# Mutating a minibinder against a DUF1840 domain-containing protein

The target is a DUF1840 domain-containing protein: MAIITFKSPAAGDVIMFGKVARVLLEVIGKDPDDARGIVTVAQLPDAIAALRRAASEDKARAEAPPGDADEDDDAPRGMEGPVALWQRAAPLIELMQYALAEEQPVIWE

The starting binder is: SSSHYSPELVREVRRRTRIVQKAIKRVVALKESGGSKRIIRILKRIIRANLKYIKKNIPEALNLYNLIDLLQEL

Modelled complex:
Amino acid sequence: MAIITFKSPAAGDVIMFGKVARVLLEVIGKDPDDARGIVTVAQLPDAIAALRRAASEDKARAEAPPGDADEDDDAPRGMEGPVALWQRAAPLIELMQYALAEEQPVIWE
Amino acid sequence: SSSHYSPELVREVRRRTRIVQKAIKRVVALKESGGSKRIIRILKRIIRANLKYIKKNIPEALNLYNLIDLLQEL
Repeated sequence: MAIITFKSPAAGDVIMFGKVARVLLEVIGKDPDDARGIVTVAQLPDAIAALRRAASEDKARAEAPPGDADEDDDAPRGMEGPVALWQRAAPLIELMQYALAEEQPVIWE
Repeated sequence: SSSHYSPELVREVRRRTRIVQKAIKRVVALKESGGSKRIIRILKRIIRANLKYIKKNIPEALNLYNLIDLLQEL
């Protein structure tokens, strides 16, 4: 299992497992097989928007009720199940927002 | 309008976050190389203690949630 580190001078690092990083890199239009790379300042607005969209869609799917009308609508509050994509994307989105505000790129390695 | 956490606390939380990230990377490296399970247990204990501190003092810390999740999968 590999660790990928997202970095910017504007904020603290964000680390995650490579399998999670691949998903998020693909969402922002980067090659998920690149062990290293850069999201330029010019690319940050679209990358943030893509991550927010993917996170919102994932959150809606995770909270959707089952198709059975007699079952309670269950909205798990916490950390009892697998961590969802929208939860893993949140710190990366914040890193990118800080980077954009300071006109700094985000790299991963 | 400014942060209600003291600068000293913010610096300490950042320091402990770096310790956690480095320790996580070491655990992964040891697991990949077949390294000592005793050292892995010690490192996991260090990670847990530092995450407990961060959660108690700045529960909104940027990396806290993701790092807790990483520890659970180590």

Every structure and effect described here is computed rather than measured.

## Candidate 1: I24N

I24, on the binder's first helix, rests against target I15. With asparagine in its place, predicted binding is far down from the starting design, which remains the template, the best design so far.

The mutant cannot be placed reliably on the target, so its contacts are unknown. A polar amide is probably a poor partner for the hydrocarbon side chain of I15.

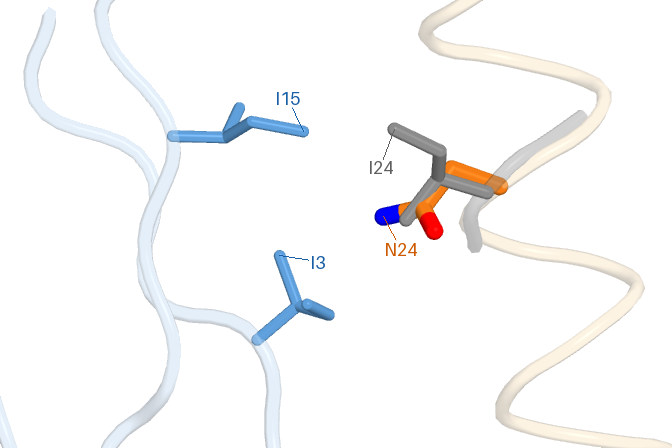
I24N is laid onto the template's pose, with the old side chain in gray, the new one in orange and target I3 and I15 in blue. Only one of the repeated predictions is pictured each time, with dashes for its possible hydrogen bonds; some don't hold up in repeat predictions, and the text doesn't count them.

## Candidate 2: L67F

L67 reaches target I15 from the binder's third helix. Swapping it for phenylalanine produces weaker predicted binding, and leucine stays.

Again, no trustworthy pose emerges. Both side chains are hydrophobic, so the trouble may be the ring's size and stiffness.

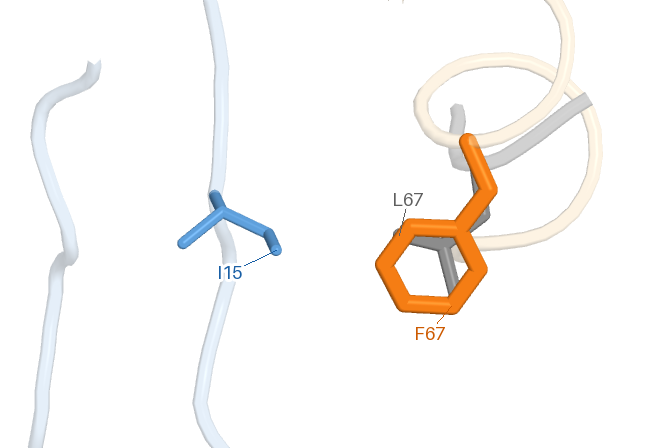
L67F is shown beside target I15.

## Candidate 3: Q21L

On the binder's first helix, Q21 touches target I15 and hydrogen-bonds to the backbone of target D13. Q21L undermines the predicted interaction and is dropped.

The pose is uncertain, but leucine's side chain cannot make that hydrogen bond, which may help position the helix.

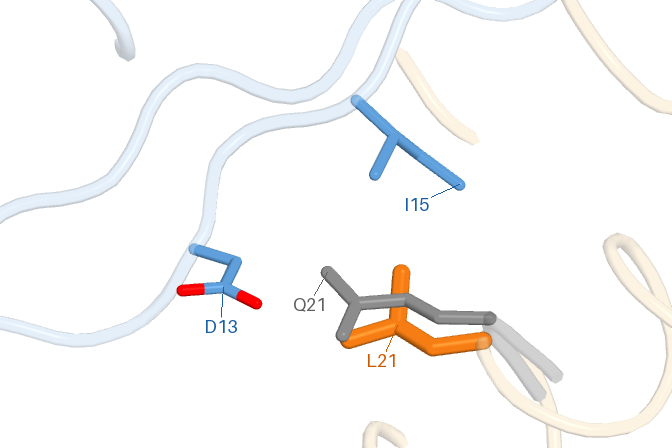
Q21L is shown with target D13 and I15.

## Candidate 4: L62P

L62 sits in the loop before the binder's third helix, against target P91 and E94. With proline introduced, predicted affinity rises sharply, and L62P enters the template.

P62 meets target A90 and E94. Binder Q21 gains a hydrogen bond to the backbone of target I15, while binder K25 and N63 reach target I15 and P91, respectively. Binder L67 leaves I15, and E73 loses its salt bridge to target R88. A more compact residue may let the loop settle better against the target's helix.

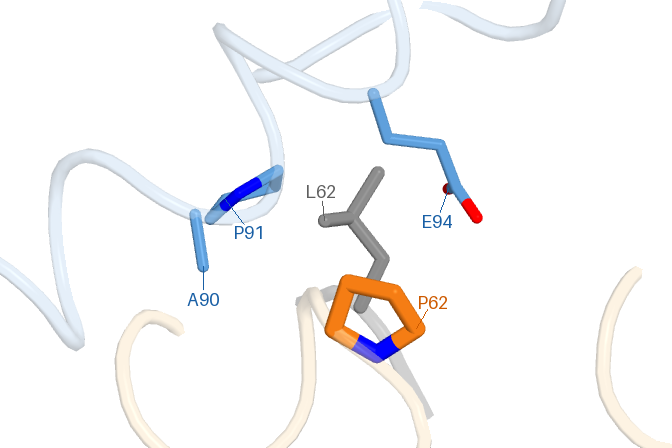
L62P is shown near target A90, P91 and E94, with the old binder laid onto the new pose.

## Candidate 5: L70M

L70, on the binder's third helix, lies across the target strand at I15, M16 and F17. Methionine is predicted to make the binder much stickier toward the target, and it joins the template.

M70 touches the same residues, and binder K25 loses a hydrogen bond to target T5, so the contacts alone do not explain the gain. Flexible, unbranched methionine may follow this hydrophobic surface more closely.

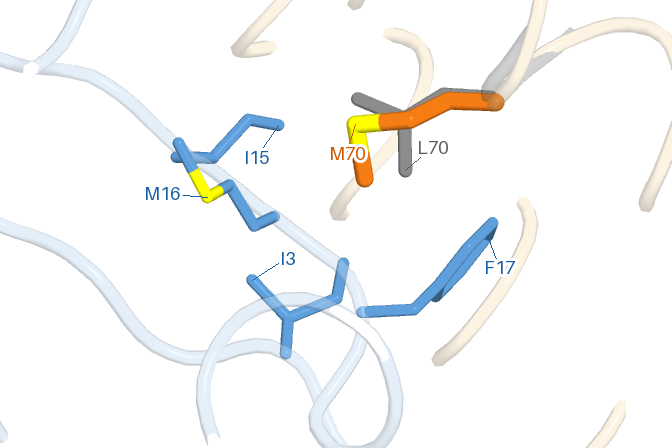
L70M is shown with target I3, I15, M16 and F17.

## Candidate 6: N63S+M70L+L74A

Binder N63 touches target P91, M70 covers the target strand, and the terminal L74 grazes target F17. With these mutations, the complex is expected to form less readily, so the template stands.

S63 only brushes P91, L70 keeps the strand contacts, and A74 skims target M1 and F17. Undoing the helpful methionine is the likeliest cause, though the other mutations may contribute.

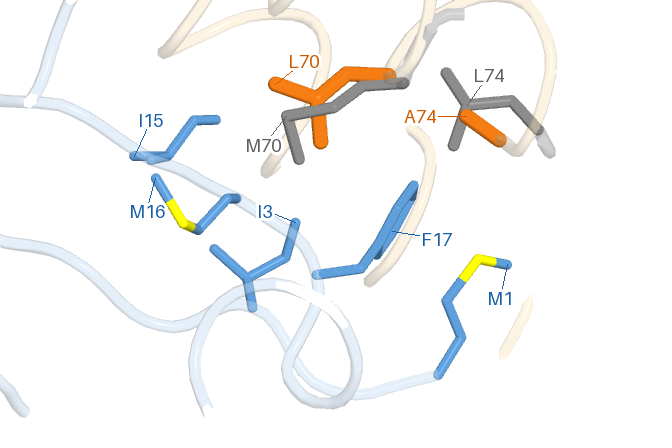
M70L and L74A are shown with target M1, I3, I15, M16 and F17.

## Candidate 7: P62W+Y65D+N66W

Binder P62 meets target A90 and E94. On the third helix, Y65 touches target Q87, while N66 touches target P91 and hydrogen-bonds to the backbone of target I15. Replacing all three sends predicted binding down, and the template is unchanged.

The pose shifts. W62 spreads over target A11, G12, V14, E94, L95 and Y98 and bonds to the G12 and D13 backbone. W66 adds target M16 and R88, while D65 has no lasting contact. The bulky rings may force a poorer fit, but no mutation can be singled out.

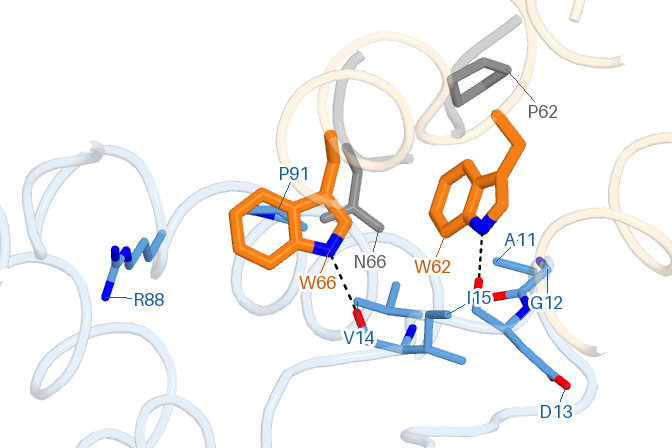
P62W and N66W are shown near target A11 through I15, R88 and P91, with the old binder laid onto the new pose.

## Candidate 8: R14D+P62R+E73G

R14, on the binder's first helix, grazes target Y98. P62 meets target A90 and E94, and E73, on the third helix, leans on target F17. Together the mutations produce weaker modelled binding, and none is kept.

R62 forms a salt bridge with E94 and a hydrogen bond to Y98, but D14 holds no steady contact and G73 hardly reaches the target. Bulk in the loop, lost packing or glycine's tendency to fray helices could outweigh the new bonds.

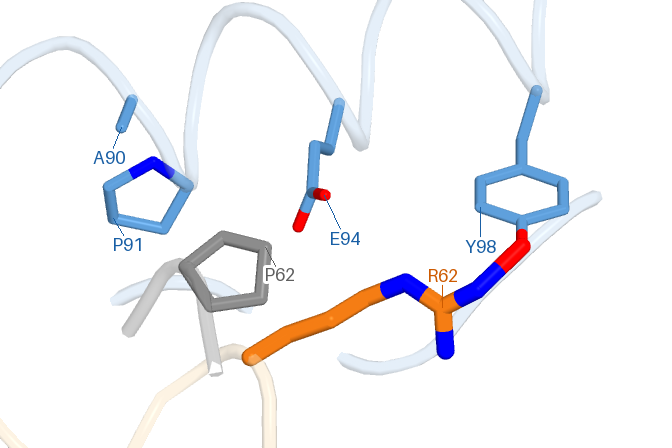
P62R is shown with target A90, P91, E94 and Y98.

## Candidate 9: K25Q

K25, on the binder's first helix, lies against target I3 and I15. Glutamine leaves the predicted interaction essentially undisturbed, and the template keeps lysine.

Q25 retains only the I15 contact, suggesting that neither the positive charge nor the reach to I3 matters much here.

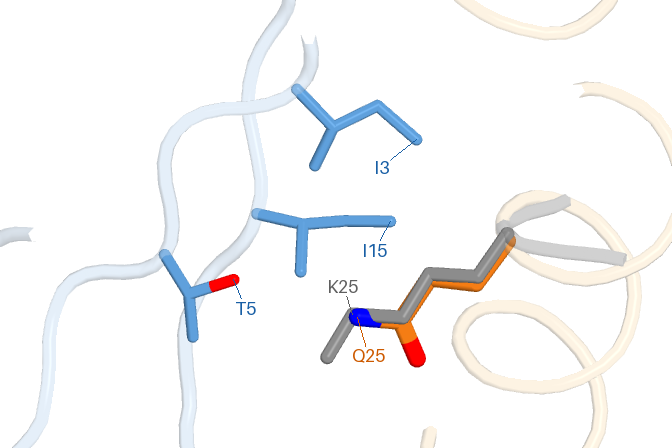
K25Q is shown with target I3, T5 and I15.

## Candidate 10: V28I+E32Q+Y65H

On the binder's first helix, V28 touches target I3 and E32 brushes target M1, while on the third, Y65 meets target Q87. With the mutations introduced, computed affinity falls, and they are set aside.

I28 adds a contact with M1, and Q32 and H65 keep their partners. Elsewhere, binder N66 loses target P91 and K25 regains its bond to target T5. These small changes offer no clear explanation.

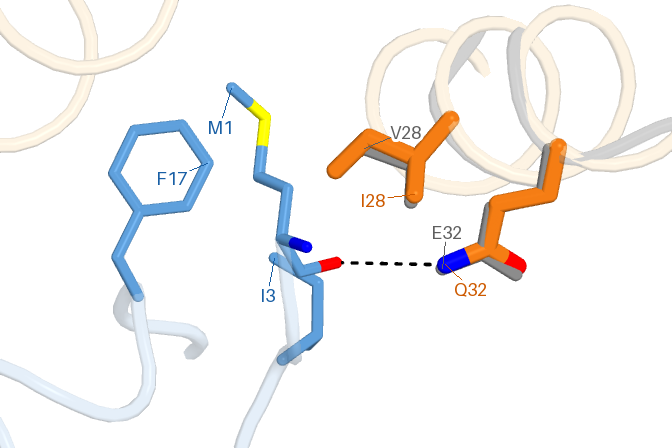
V28I and E32Q are shown with target M1, I3 and F17.

## Candidate 11: Q72N

Q72, late in the binder's third helix, makes glancing contact with target V83. Asparagine leaves the binder about as sticky in the prediction and is not adopted.

N72 hydrogen-bonds to the backbone of target M79, while binder K25 loses target I15. A bond to a possibly mobile loop may be worth little more than a bond to water.

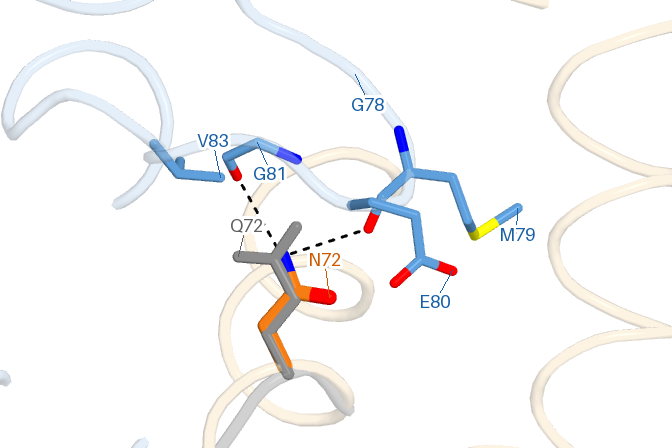
Q72N is shown with target G78 through G81 and V83.

## Candidate 12: V28K

Binder V28 rests on target I3. If it becomes lysine, the complex is predicted to form less readily, so valine stays.

K28 keeps I3, touches target M1 and bonds to its backbone. The cost of putting a longer, charged side chain on a hydrophobic patch may exceed those gains.

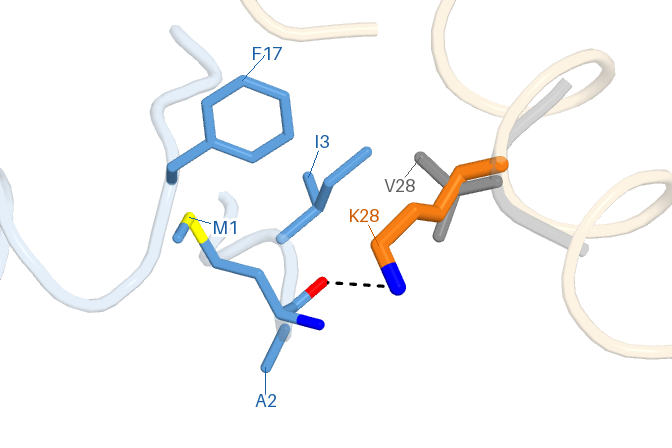
V28K is shown with target M1, A2, I3 and F17.

## Candidate 13: K25L

Binder K25 contacts target I3 and I15. With leucine there, predicted binding is roughly flat against the template, which stays as it is.

L25 touches the same pair. Lysine's hydrocarbon stem probably already supplies similar packing.

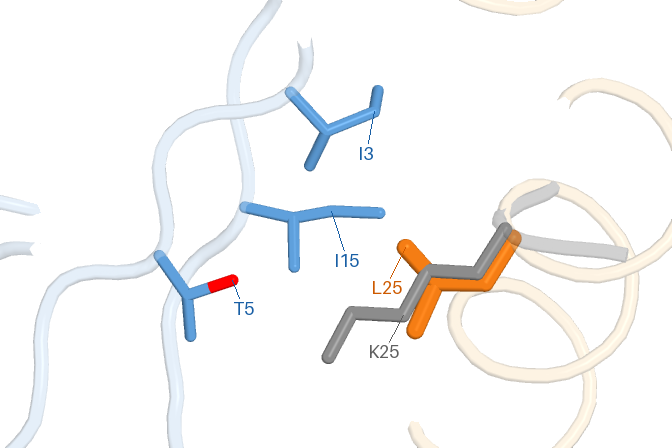
K25L is shown with target I3, T5 and I15.

## Candidate 14: K25L+N66H+M70F

Binder K25 touches target I3 and I15, N66 meets target P91 and the I15 backbone, and M70 spans target I15 through F17. This combination produces far weaker predicted binding and is discarded.

Those contacts all survive, with H66 adding target M16 and F70 adding I3. Since K25L alone is neutral, suspicion falls on the two rings, either of which may fit poorly against the strand.

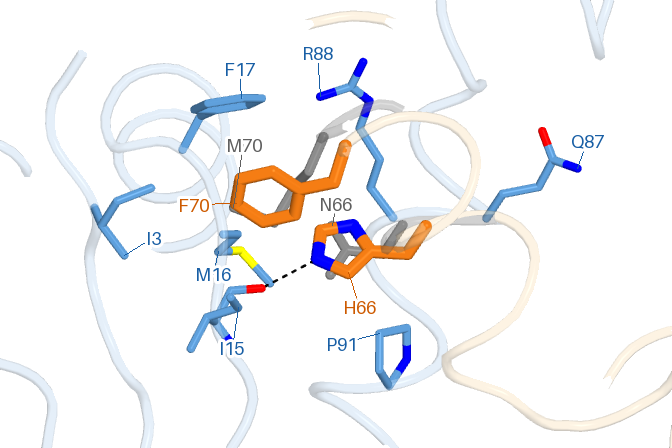
N66H and M70F are shown with target I3, I15 through F17, Q87, R88 and P91.

## Candidate 15: N63Y

N63, at the start of the binder's third helix, touches target P91. Tyrosine leaves the modelled interaction largely undisturbed and is not carried forward.

Y63 adds target V14 and bonds to the backbone of target G12 and D13, while binder R48, L51 and I68 reach target M79. The contacts do not explain why this broader interface brings no benefit.

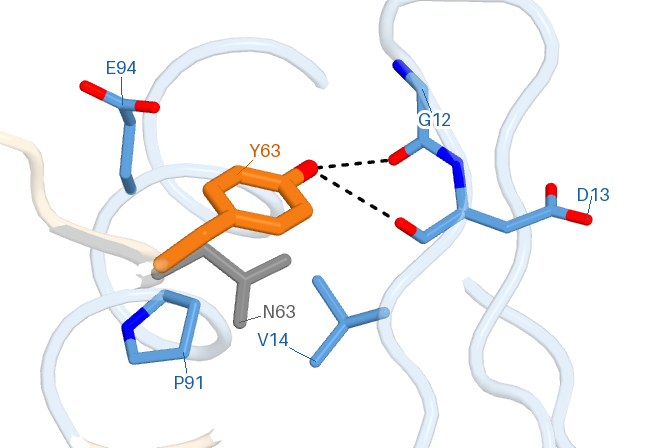
N63Y is shown with target G12, D13, V14, P91 and E94.

## Candidate 16: P62F

Binder P62 sits against target A90 and E94. With phenylalanine introduced, predicted affinity falls, and proline stays.

F62 contacts target V14, E94, L95 and Y98. The contacts that binder Q21, K25 and N63 gained with proline disappear, as they do in the candidates carrying W62 or R62. Large residues here seem to seat the binder less favorably.

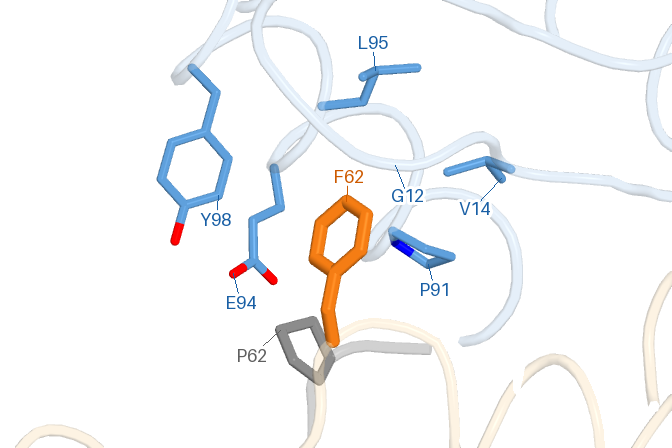
P62F is shown near target V14, E94, L95 and Y98, with the old binder laid onto the new pose.

## Candidate 17: K25I+N66L+D69S

Binder K25 touches target I3 and I15, and N66 meets target P91 and bonds to the I15 backbone. D69, on the third helix, touches target V83 and forms a salt bridge with target R88. The mutations render the binder stickier in the prediction, and all three enter the template.

I25 keeps its partners, L66 nestles against target M16, R88 and P91, and S69 retains V83. Binder R48 and K52 reach target M79, and P62 picks up P91. The salt bridge goes, as do the bonds from binder positions 21 and 66 to the I15 backbone. Hydrophobic packing by L66 may repay those losses, but the credit belongs to the set.

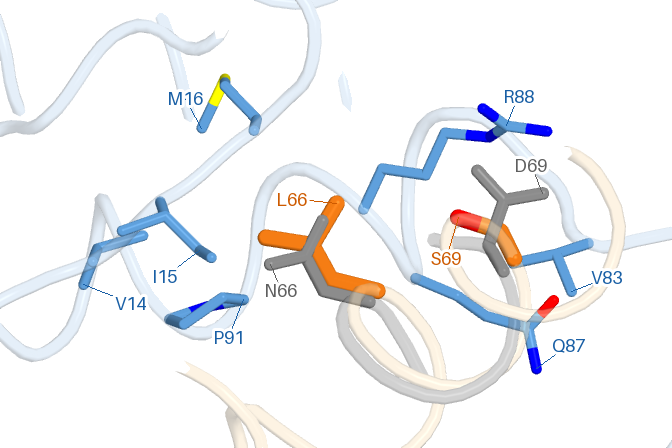
N66L and D69S are shown with target I15, M16, V83, R88 and P91.

## Candidate 18: P62A

Binder P62 now rests on target P91 and E94. With alanine instead, the complex is expected to form about as readily, and the template keeps proline.

A62 makes the same contacts, suggesting that small size matters more here than proline's rigid ring.

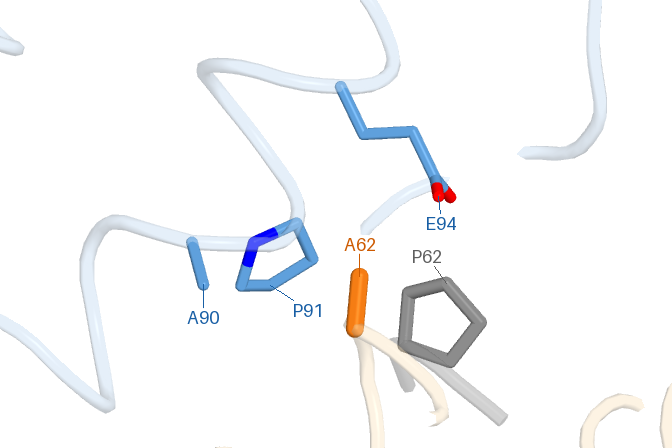
P62A is shown with target A90, P91 and E94.

## The best design: K25I+L62P+N66L+D69S+M70 in place of L70

Candidate 17 ranks highest, with a confidently modelled interface and far better predicted binding than the start.

Its sequence is: SSSHYSPELVREVRRRTRIVQKAIIRVVALKESGGSKRIIRILKRIIRANLKYIKKNIPEAPNLYLLISMLQEL

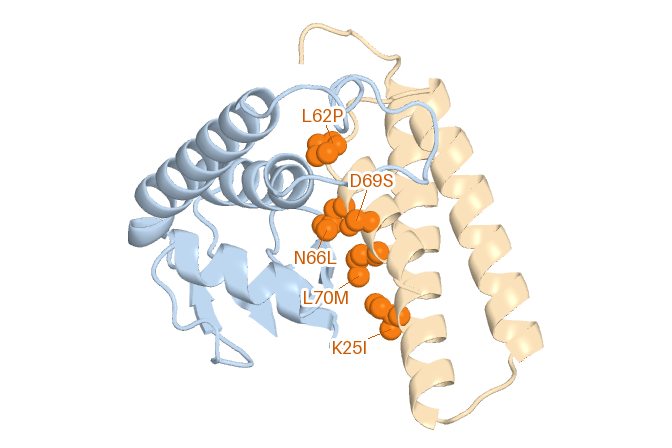
The final complex shows the target in pale blue and the binder in pale orange, with side chains that differ from the start as orange spheres.

## What this target wants from a binder

The predictions favor well-fitted hydrophobic side chains over the target's strands at I3, I15, M16 and F17. Binder I24, V28 and M70 supply them, with methionine clearly preferred to leucine at 70. Beside them, glutamine at 21 offers a hydrogen bond to the target's D13 backbone. Position 25 is tolerant.

Against the target helix around P91 and E94, the predictions favor a small residue at binder position 62, either proline or alanine. Binder L66 bridges that helix and the strand, and is favored as a set with I25 and S69. Binder R48, L51, K52, I68 and Q72 also meet the target loop at M79, though the value of those contacts is unclear.

The predictions disfavor asparagine at binder position 24, lysine at 28, leucine at 21, phenylalanine at 67 and large residues at 62. Rings at 66 and 70 are suspect too, although they appear only in combinations. Extra contacts often bring no predicted gain, so fit seems a better guide than reach.